The target is the bacterial CRISPR-associated endoribonuclease Cas2.

Target sequence: MPIIIPKNESPLFVIYDVEADKIRNKMHDTCKDYGLRPVQFSVMLGTLTATKTKELFAKLKTLLGEKPGTVLIIPVCREDFRKILHTGEPLGLAHVPFVHFV

Starting binder: HMSPEERRRRLRFAFELIPIIVLLIPQRREARERGEEGAGITVEQLAALIQMAARAAGMSPEQVAEMAMQYMSEEDREEFRELYREMS

Structure prediction before any mutation:
């Protein structure tokens, strides 16, 4: 089944780091409402129009308010986006080890 | 002060960002080689990612950069070092 990216939409990551659990959960739900899917809990991936990207960023900044935290929206090229979705490997980086610290 | 569960969550988050940094460098390098300035991650976005990971893990930005470069090709390391130099 082909993966279709609408011509007026661009693939992107949305990444947020917020200490407050309730705000973080709201950010997650907001990203899902825009059609993004979690790669990891605070790392969302999908496609948006330029207008929707600006709207989402503004909503996430409003949710953050004056609390400590960071919100990033980062472009992903169409080729990498398709590979991530097609292979079932969220980031295409299965060979990169994850280390648990205690 | 921070609970053990919160510390583990922050560390997990930090180390999930390293693969993203590694992924995004080839996109920028290839775009630059084609003369497509402004495609891919900006210096500011990369700086923010590195700072985000460093803060979450209790590491310096230099330690994050060194860790990310372990997973890069020689060509990608050259691109990354150029971008990292521009952050200073």
């Amino acid at each position: 089944m082909p993966i279709i990216i609408p011509k007026n939409e661009s693939p992107l990551f949305v990444i947020y780091d917020v200490e407050a659990d309730k705000i973080r959960n709201k950010m997650h739900d907001t990203c899902k409402d825009y059609g993004l899917r979690p790669v990891q809990f605070s790392v969302m991936l999908g496609t948006l129009t330029a207008t929707k990207t600006k709207e989402l960023f503004a909503k996430l900044k409003t949710l953050l308010g004056e609390k400590p935290g960071t919100v990033l929206i980062i472009p992903v090229c169409r080729e990498d986006f398709r590979k991530i979705l097609h292979t079932g490997e969220p980031l295409g980086l299965a060979h990169v080890p994850f280390v648990h610290f205690v | 002060h921070m609970s053990p569960e919160e510390r583990r969550r922050r560390l997990r988050f930090a180390f999930e960002l390293i693969p993203i940094i590694v992924l995004l460098i080839p996109q920028r390098r290839e775009a630059r080689e084609r003369g497509e300035e402004g495609a891919g991650i900006t210096v500011e976005q990369l700086a923010a990612l590195i700072q985000m990971a460093a803060r979450a893990a209790g590491m310096s930005p230099e330690q994050v950069a060194e860790m990310a470069m372990q997973y890069m090709s020689e060509e990608d390391r050259e691109e990354f070092r150029e971008l990292y130099r521009e952050m200073s």

Every structure and binding outcome here is a computer prediction, with nothing measured in the lab.

The predicted outcome of E16M for engagement of the target is an improvement. In the binder's first helix, the glutamate rests against the target's Q40. Methionine keeps that contact and also reaches the target's V43, suggesting that a flexible, nonpolar side chain suits this spot better than a charged one. Elsewhere, the binder's I18 and M67 pick up the target's F98, while its R9 stops leaning on the target's R24. This variant becomes the running best.

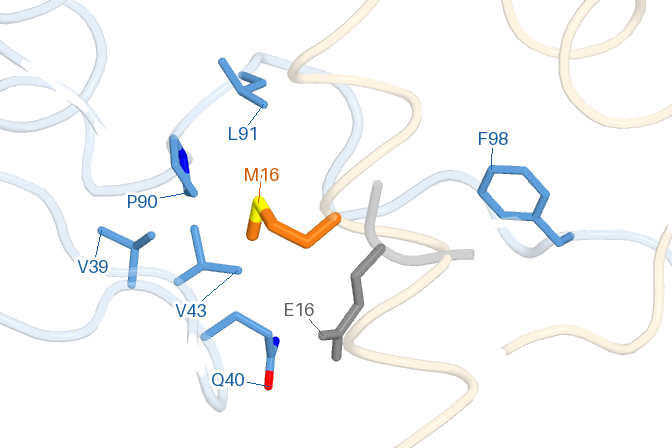
E16M near the target's Q40, V43 and L91, with the old side chain in gray, the new one in orange and target residues in blue, as in the other close-ups. Throughout, dashed lines are the polar contacts of just the one model drawn; the text goes by what most predictions agree on, which may be fewer bonds.

With Q63M, the modelled complex stays about as strong as before. Neither glutamine nor methionine makes lasting contact with the target from this position in the third helix. The binder's I18 and M67 let go of the target's F98 at no apparent cost, so those contacts may matter little. Q63 stays.

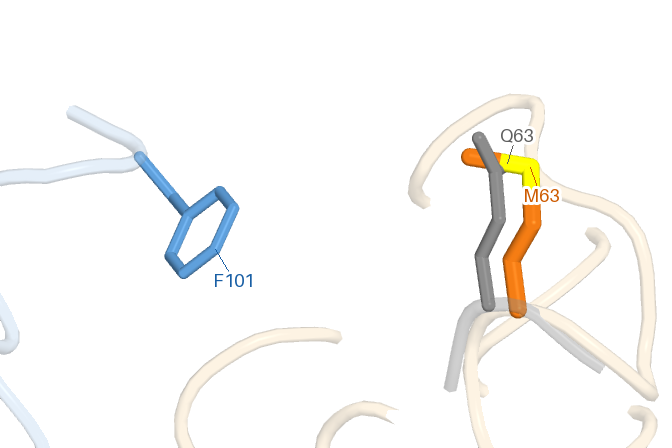
Q63M, shown with the target's F101.

With the running best as the baseline, Q27V sharply lowers predicted affinity. The glutamine, in the first helix, lies against the target's V76 and C77 and hydrogen bonds to the backbone of P75 and C77. Valine is shorter and has no polar group to make those bonds, a likely reason the variant finds no reliable binding position. The mutation is dropped.

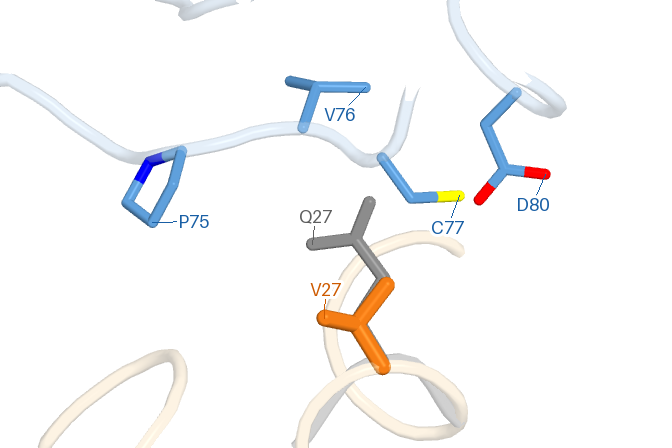
Q27V laid onto the earlier design's pose, beside the target's P75, V76, C77 and D80.

For L49W/M59I, the computed outcome is a large loss. The binder's L49, in the second helix, sits against the target's L72 and I74, and M59, in a loop, touches the target's F101. After the change, the binder cannot be placed with confidence. Tryptophan may be too bulky for the leucine's space, but the loop mutation could also be responsible. Neither is kept.

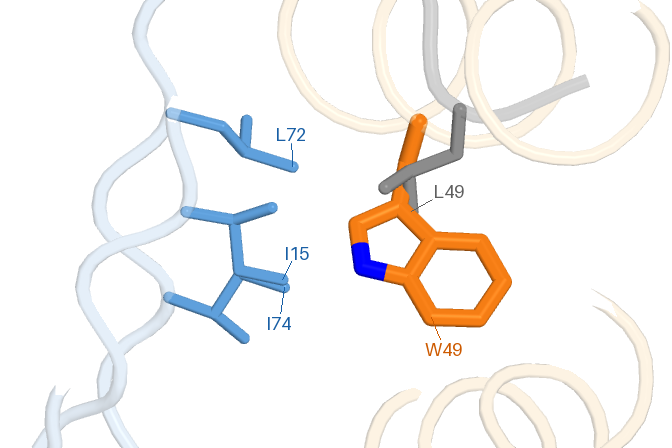
L49W beside the target's I15, L72 and I74.

Owing to P26R/Q70A, the complex is predicted to strengthen. The proline in the first helix has no stable partner on the target, whereas arginine forms a salt bridge with the target's D80. Position 70, in the third helix, makes no regular contact before or after, and the binder's L23 loses touch with the target's F13. The new charge pair is the likeliest explanation, perhaps helped by removing a proline from a helix, though neither mutation is tested alone. Both join the running best.

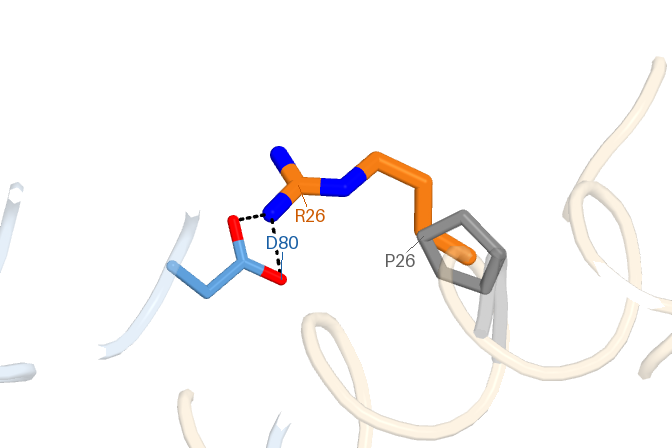
P26R beside the target's D80.

Against that new baseline, Y71R raises predicted affinity. The tyrosine, in the third helix, lies against the target's V96 and P97. Arginine gives up those contacts without finding lasting new ones, and the binder's L23 also parts from the target's L91. The contacts do not explain the gain. Y71R is carried forward.

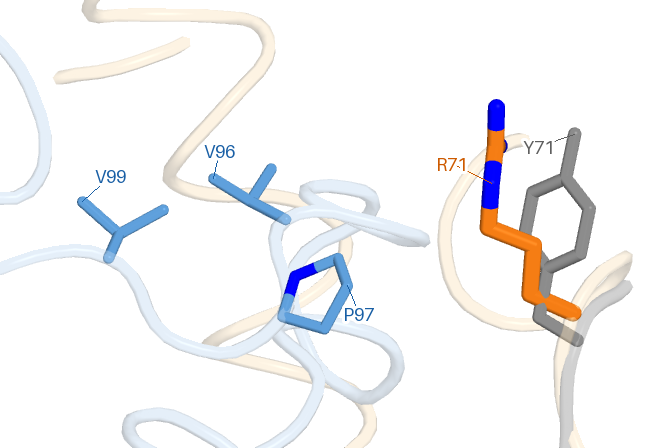
Y71R with the target's V96, P97 and V99.

The expected result of R9A/Q27M is a major loss of engagement. Alanine at position 9, early in the first helix, removes a positive charge near the target's R24 but also gives up contact with the target's F41. Methionine at 27 still touches the target's V76 and C77, yet loses D80 and the hydrogen bond to the C77 backbone. The binder's M16 slips off the target's V43 as well. Either mutation could contribute, but together with Q27V, this suggests that position 27 needs its polar amide. The pair is discarded.

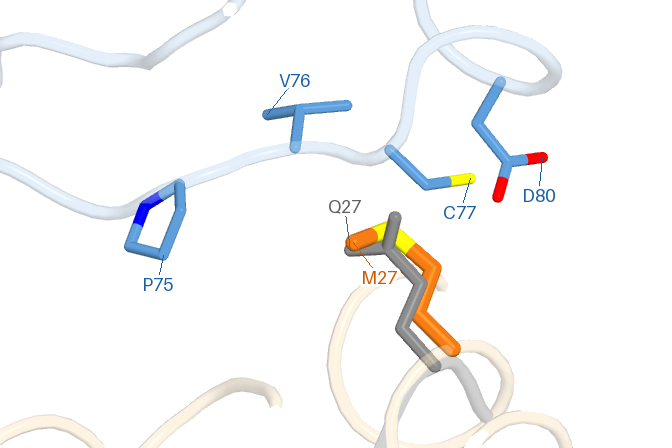
Q27M beside the target's P75, V76, C77 and D80.

Under E6Q/L23V, the complex holds about as well as before in the model. Position 6, near the start of the first helix, has no consistent contact either way. Leucine at 23 touches the target's D80 and I84, while valine keeps D80 and trades I84 for P90. A smaller aliphatic side chain seems acceptable here, but the running best is unchanged.

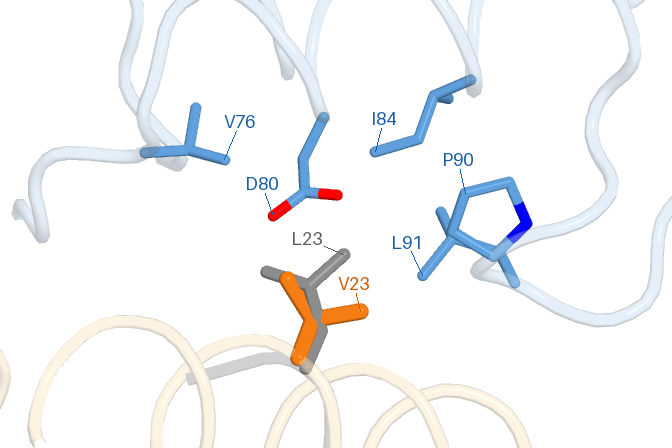
L23V among the target's V76, D80, I84, P90 and L91.

Relative to the running best, L23N/M52E greatly reduces predicted affinity. The binder's L23 rests against the target's D80 and I84, and M52, in the second helix, spreads across the target's I15, D17, T70 and L72. The variant has no convincing bound arrangement. Both mutations make nonpolar contacts polar, and glutamate would also bring a negative charge close to the target's D17. Their effects cannot be separated, and both are dropped.

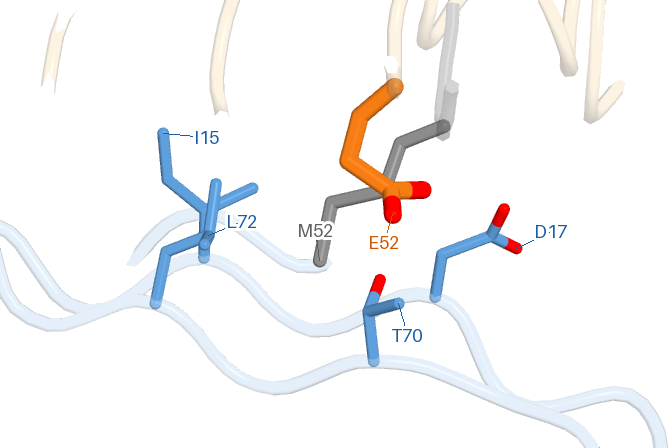
M52E with the target's I15, D17, T70 and L72.

R10K makes no real difference to predicted engagement. The arginine, in the first helix, only grazes the target's D17. Lysine keeps the charge but loses that faint contact, and the binder's F13 also leaves the target's D17. Neither contact appears essential, and R10 stays.

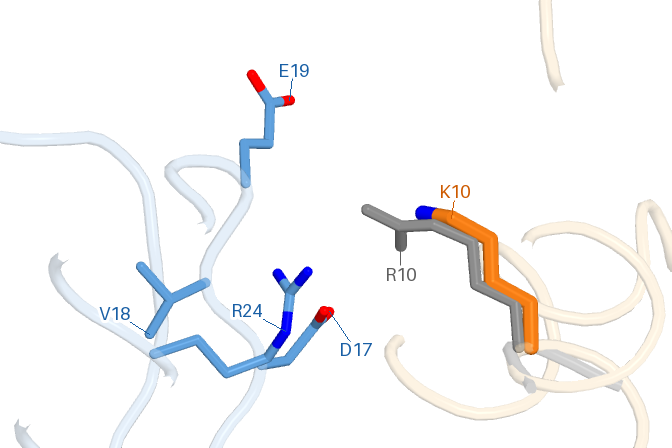
R10K near the target's D17, V18, E19 and R24.

Owing to R9H/L23F, the modelled complex weakens markedly. Histidine at 9 keeps contact with the target's F41 and avoids the like-charge pairing with R24. Phenylalanine at 23 retains the target's D80 and I84 and adds F13, V76, P90 and L91. That looks attractive, but the binder's E30 now sits near the target's D80, putting two negative charges together. The larger ring may nudge the helix into a poorer fit, although the histidine cannot be ruled out. Neither mutation is kept.

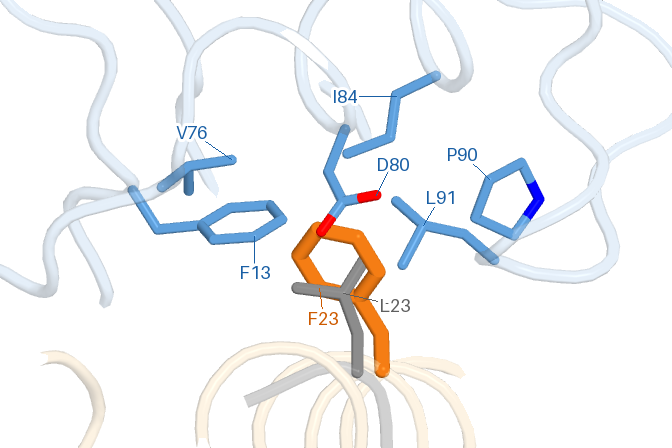
L23F among the target's F13, V76, D80, I84, P90 and L91.

R12E keeps predicted affinity close to the baseline of the running best. The arginine, in the first helix, leans on the target's Q40, which glutamate only brushes. Since even reversing the charge has little effect, this contact probably contributes little. R12 is retained.

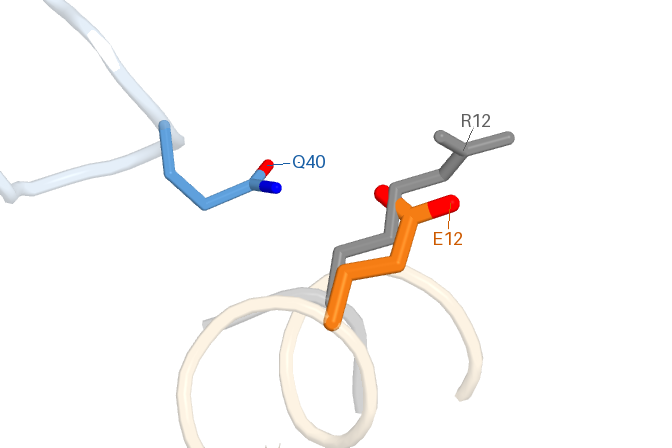
R12E beside the target's Q40.

The computed outcome of M16H/M52L is a steep loss. In the running best, the binder's M16 touches the target's Q40, V43, L91 and L93. Histidine gains a hydrogen bond to Q40 and keeps L93, but loses V43 and L91. Leucine at 52 keeps the target's D17 and T70 while losing I15 and L72. Both positions thus give up hydrophobic contacts, which the new hydrogen bond and the return of the binder's L23 to the target's F13 apparently cannot offset. The share of each mutation is unknown, and both methionines stay.

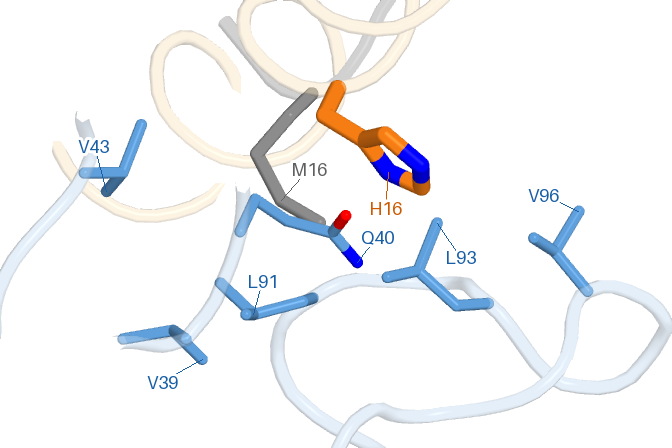
M16H near the target's Q40, V43, L91 and L93.

With E6Y/R9W, the complex is expected to stay about as stable as before. Tyrosine at 6 just skims the target's R24, where glutamate had no lasting contact. Tryptophan at 9 preserves contact with the target's F41 and removes the positive charge near R24. Relieving that apparent repulsion brings no net gain in this pair, so it is not adopted.

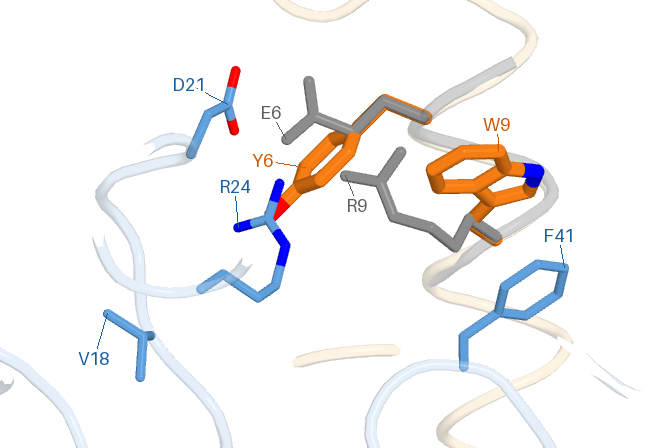
R9W and E6Y near the target's V18, D21, R24 and F41.

Compared with the running best, M52F lowers predicted affinity dramatically. Methionine fits across the target's I15, D17, T70 and L72, but with phenylalanine no dependable binding geometry emerges. This mutation comes alone, so hydrophobicity by itself is evidently not enough at 52. The site probably needs a slender chain that can bend along the target's strands, which would also fit the losses in the variants carrying leucine or glutamate. M52 stays.

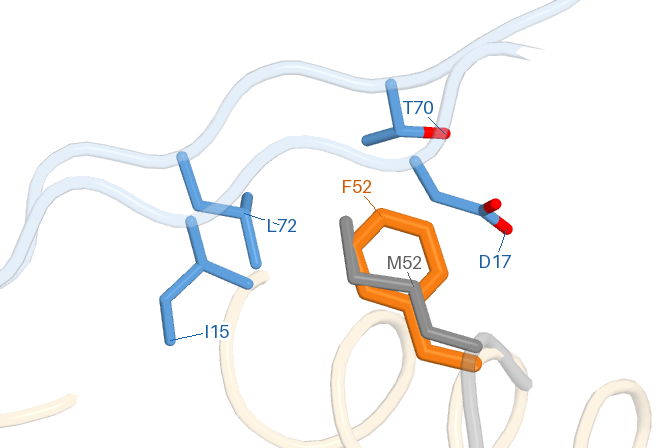
M52F with the target's I15, D17, T70 and L72.

For R12Q, the predicted outcome is essentially no change. Glutamine makes only a glancing contact with the target's Q40, where arginine rests more fully. Positive, negative and neutral side chains all fare similarly at this position, and the mutation is not carried forward.

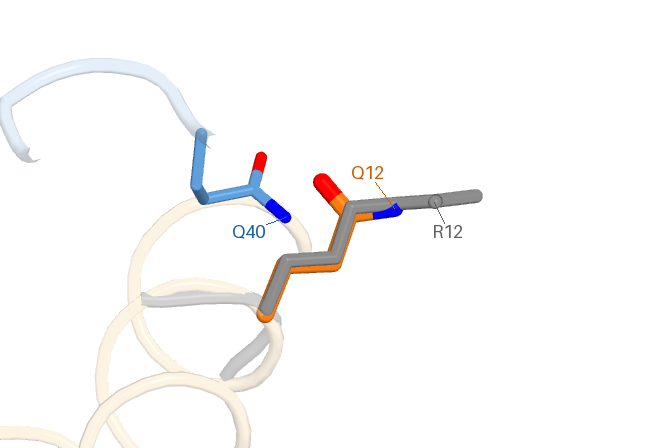
R12Q beside the target's Q40.

The best design overall carries E16M/P26R/Q70A/Y71R. It is predicted to bind far better than the starting binder, and its interface is modelled with confidence.

Final binder: HMSPEERRRRLRFAFMLIPIIVLLIRQRREARERGEEGAGITVEQLAALIQMAARAAGMSPEQVAEMAMARMSEEDREEFRELYREMS

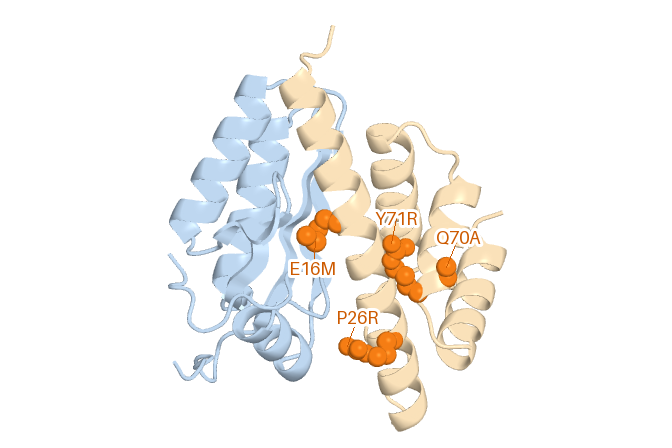
The whole final complex, with the target in pale blue, the binder in pale orange and the side chains that differ from the start as orange spheres.

For this target, the predictions favor a binder that covers the hydrophobic face of the strands with well-fitted nonpolar side chains. The binder's F13, L17, I20, L24, A48, L49 and M52 together cover the target's F13, I15, V43, L72 and I74, though most of these binder positions were never varied. The clearest preferences are for flexible methionines: M52 across the target's I15 and L72, and M16 reaching the target's V43, L91 and L93. At binder position 23, leucine or valine appears to fit.

Around that core, the predictions favor specific polar partners. Glutamine at 27 bonds to the backbone of the target's C77, and arginine at 26 pairs with the target's D80. The final model also shows the binder's Q45 bonding to the backbone of the target's I73 and its R55 pairing with the target's D17, both untested. Arginine is preferred to tyrosine at 71 for reasons the contacts leave unclear, while binder positions 6, 10, 12 and 63 tolerate the changes tried.

The models argue against removing the amide at 27 or placing a rigid ring at 52. With less certainty, because these mutations came in pairs, they also discourage bulky aromatics at 23 and 49, polar residues at 16, 23 and 52, and leucine at 52.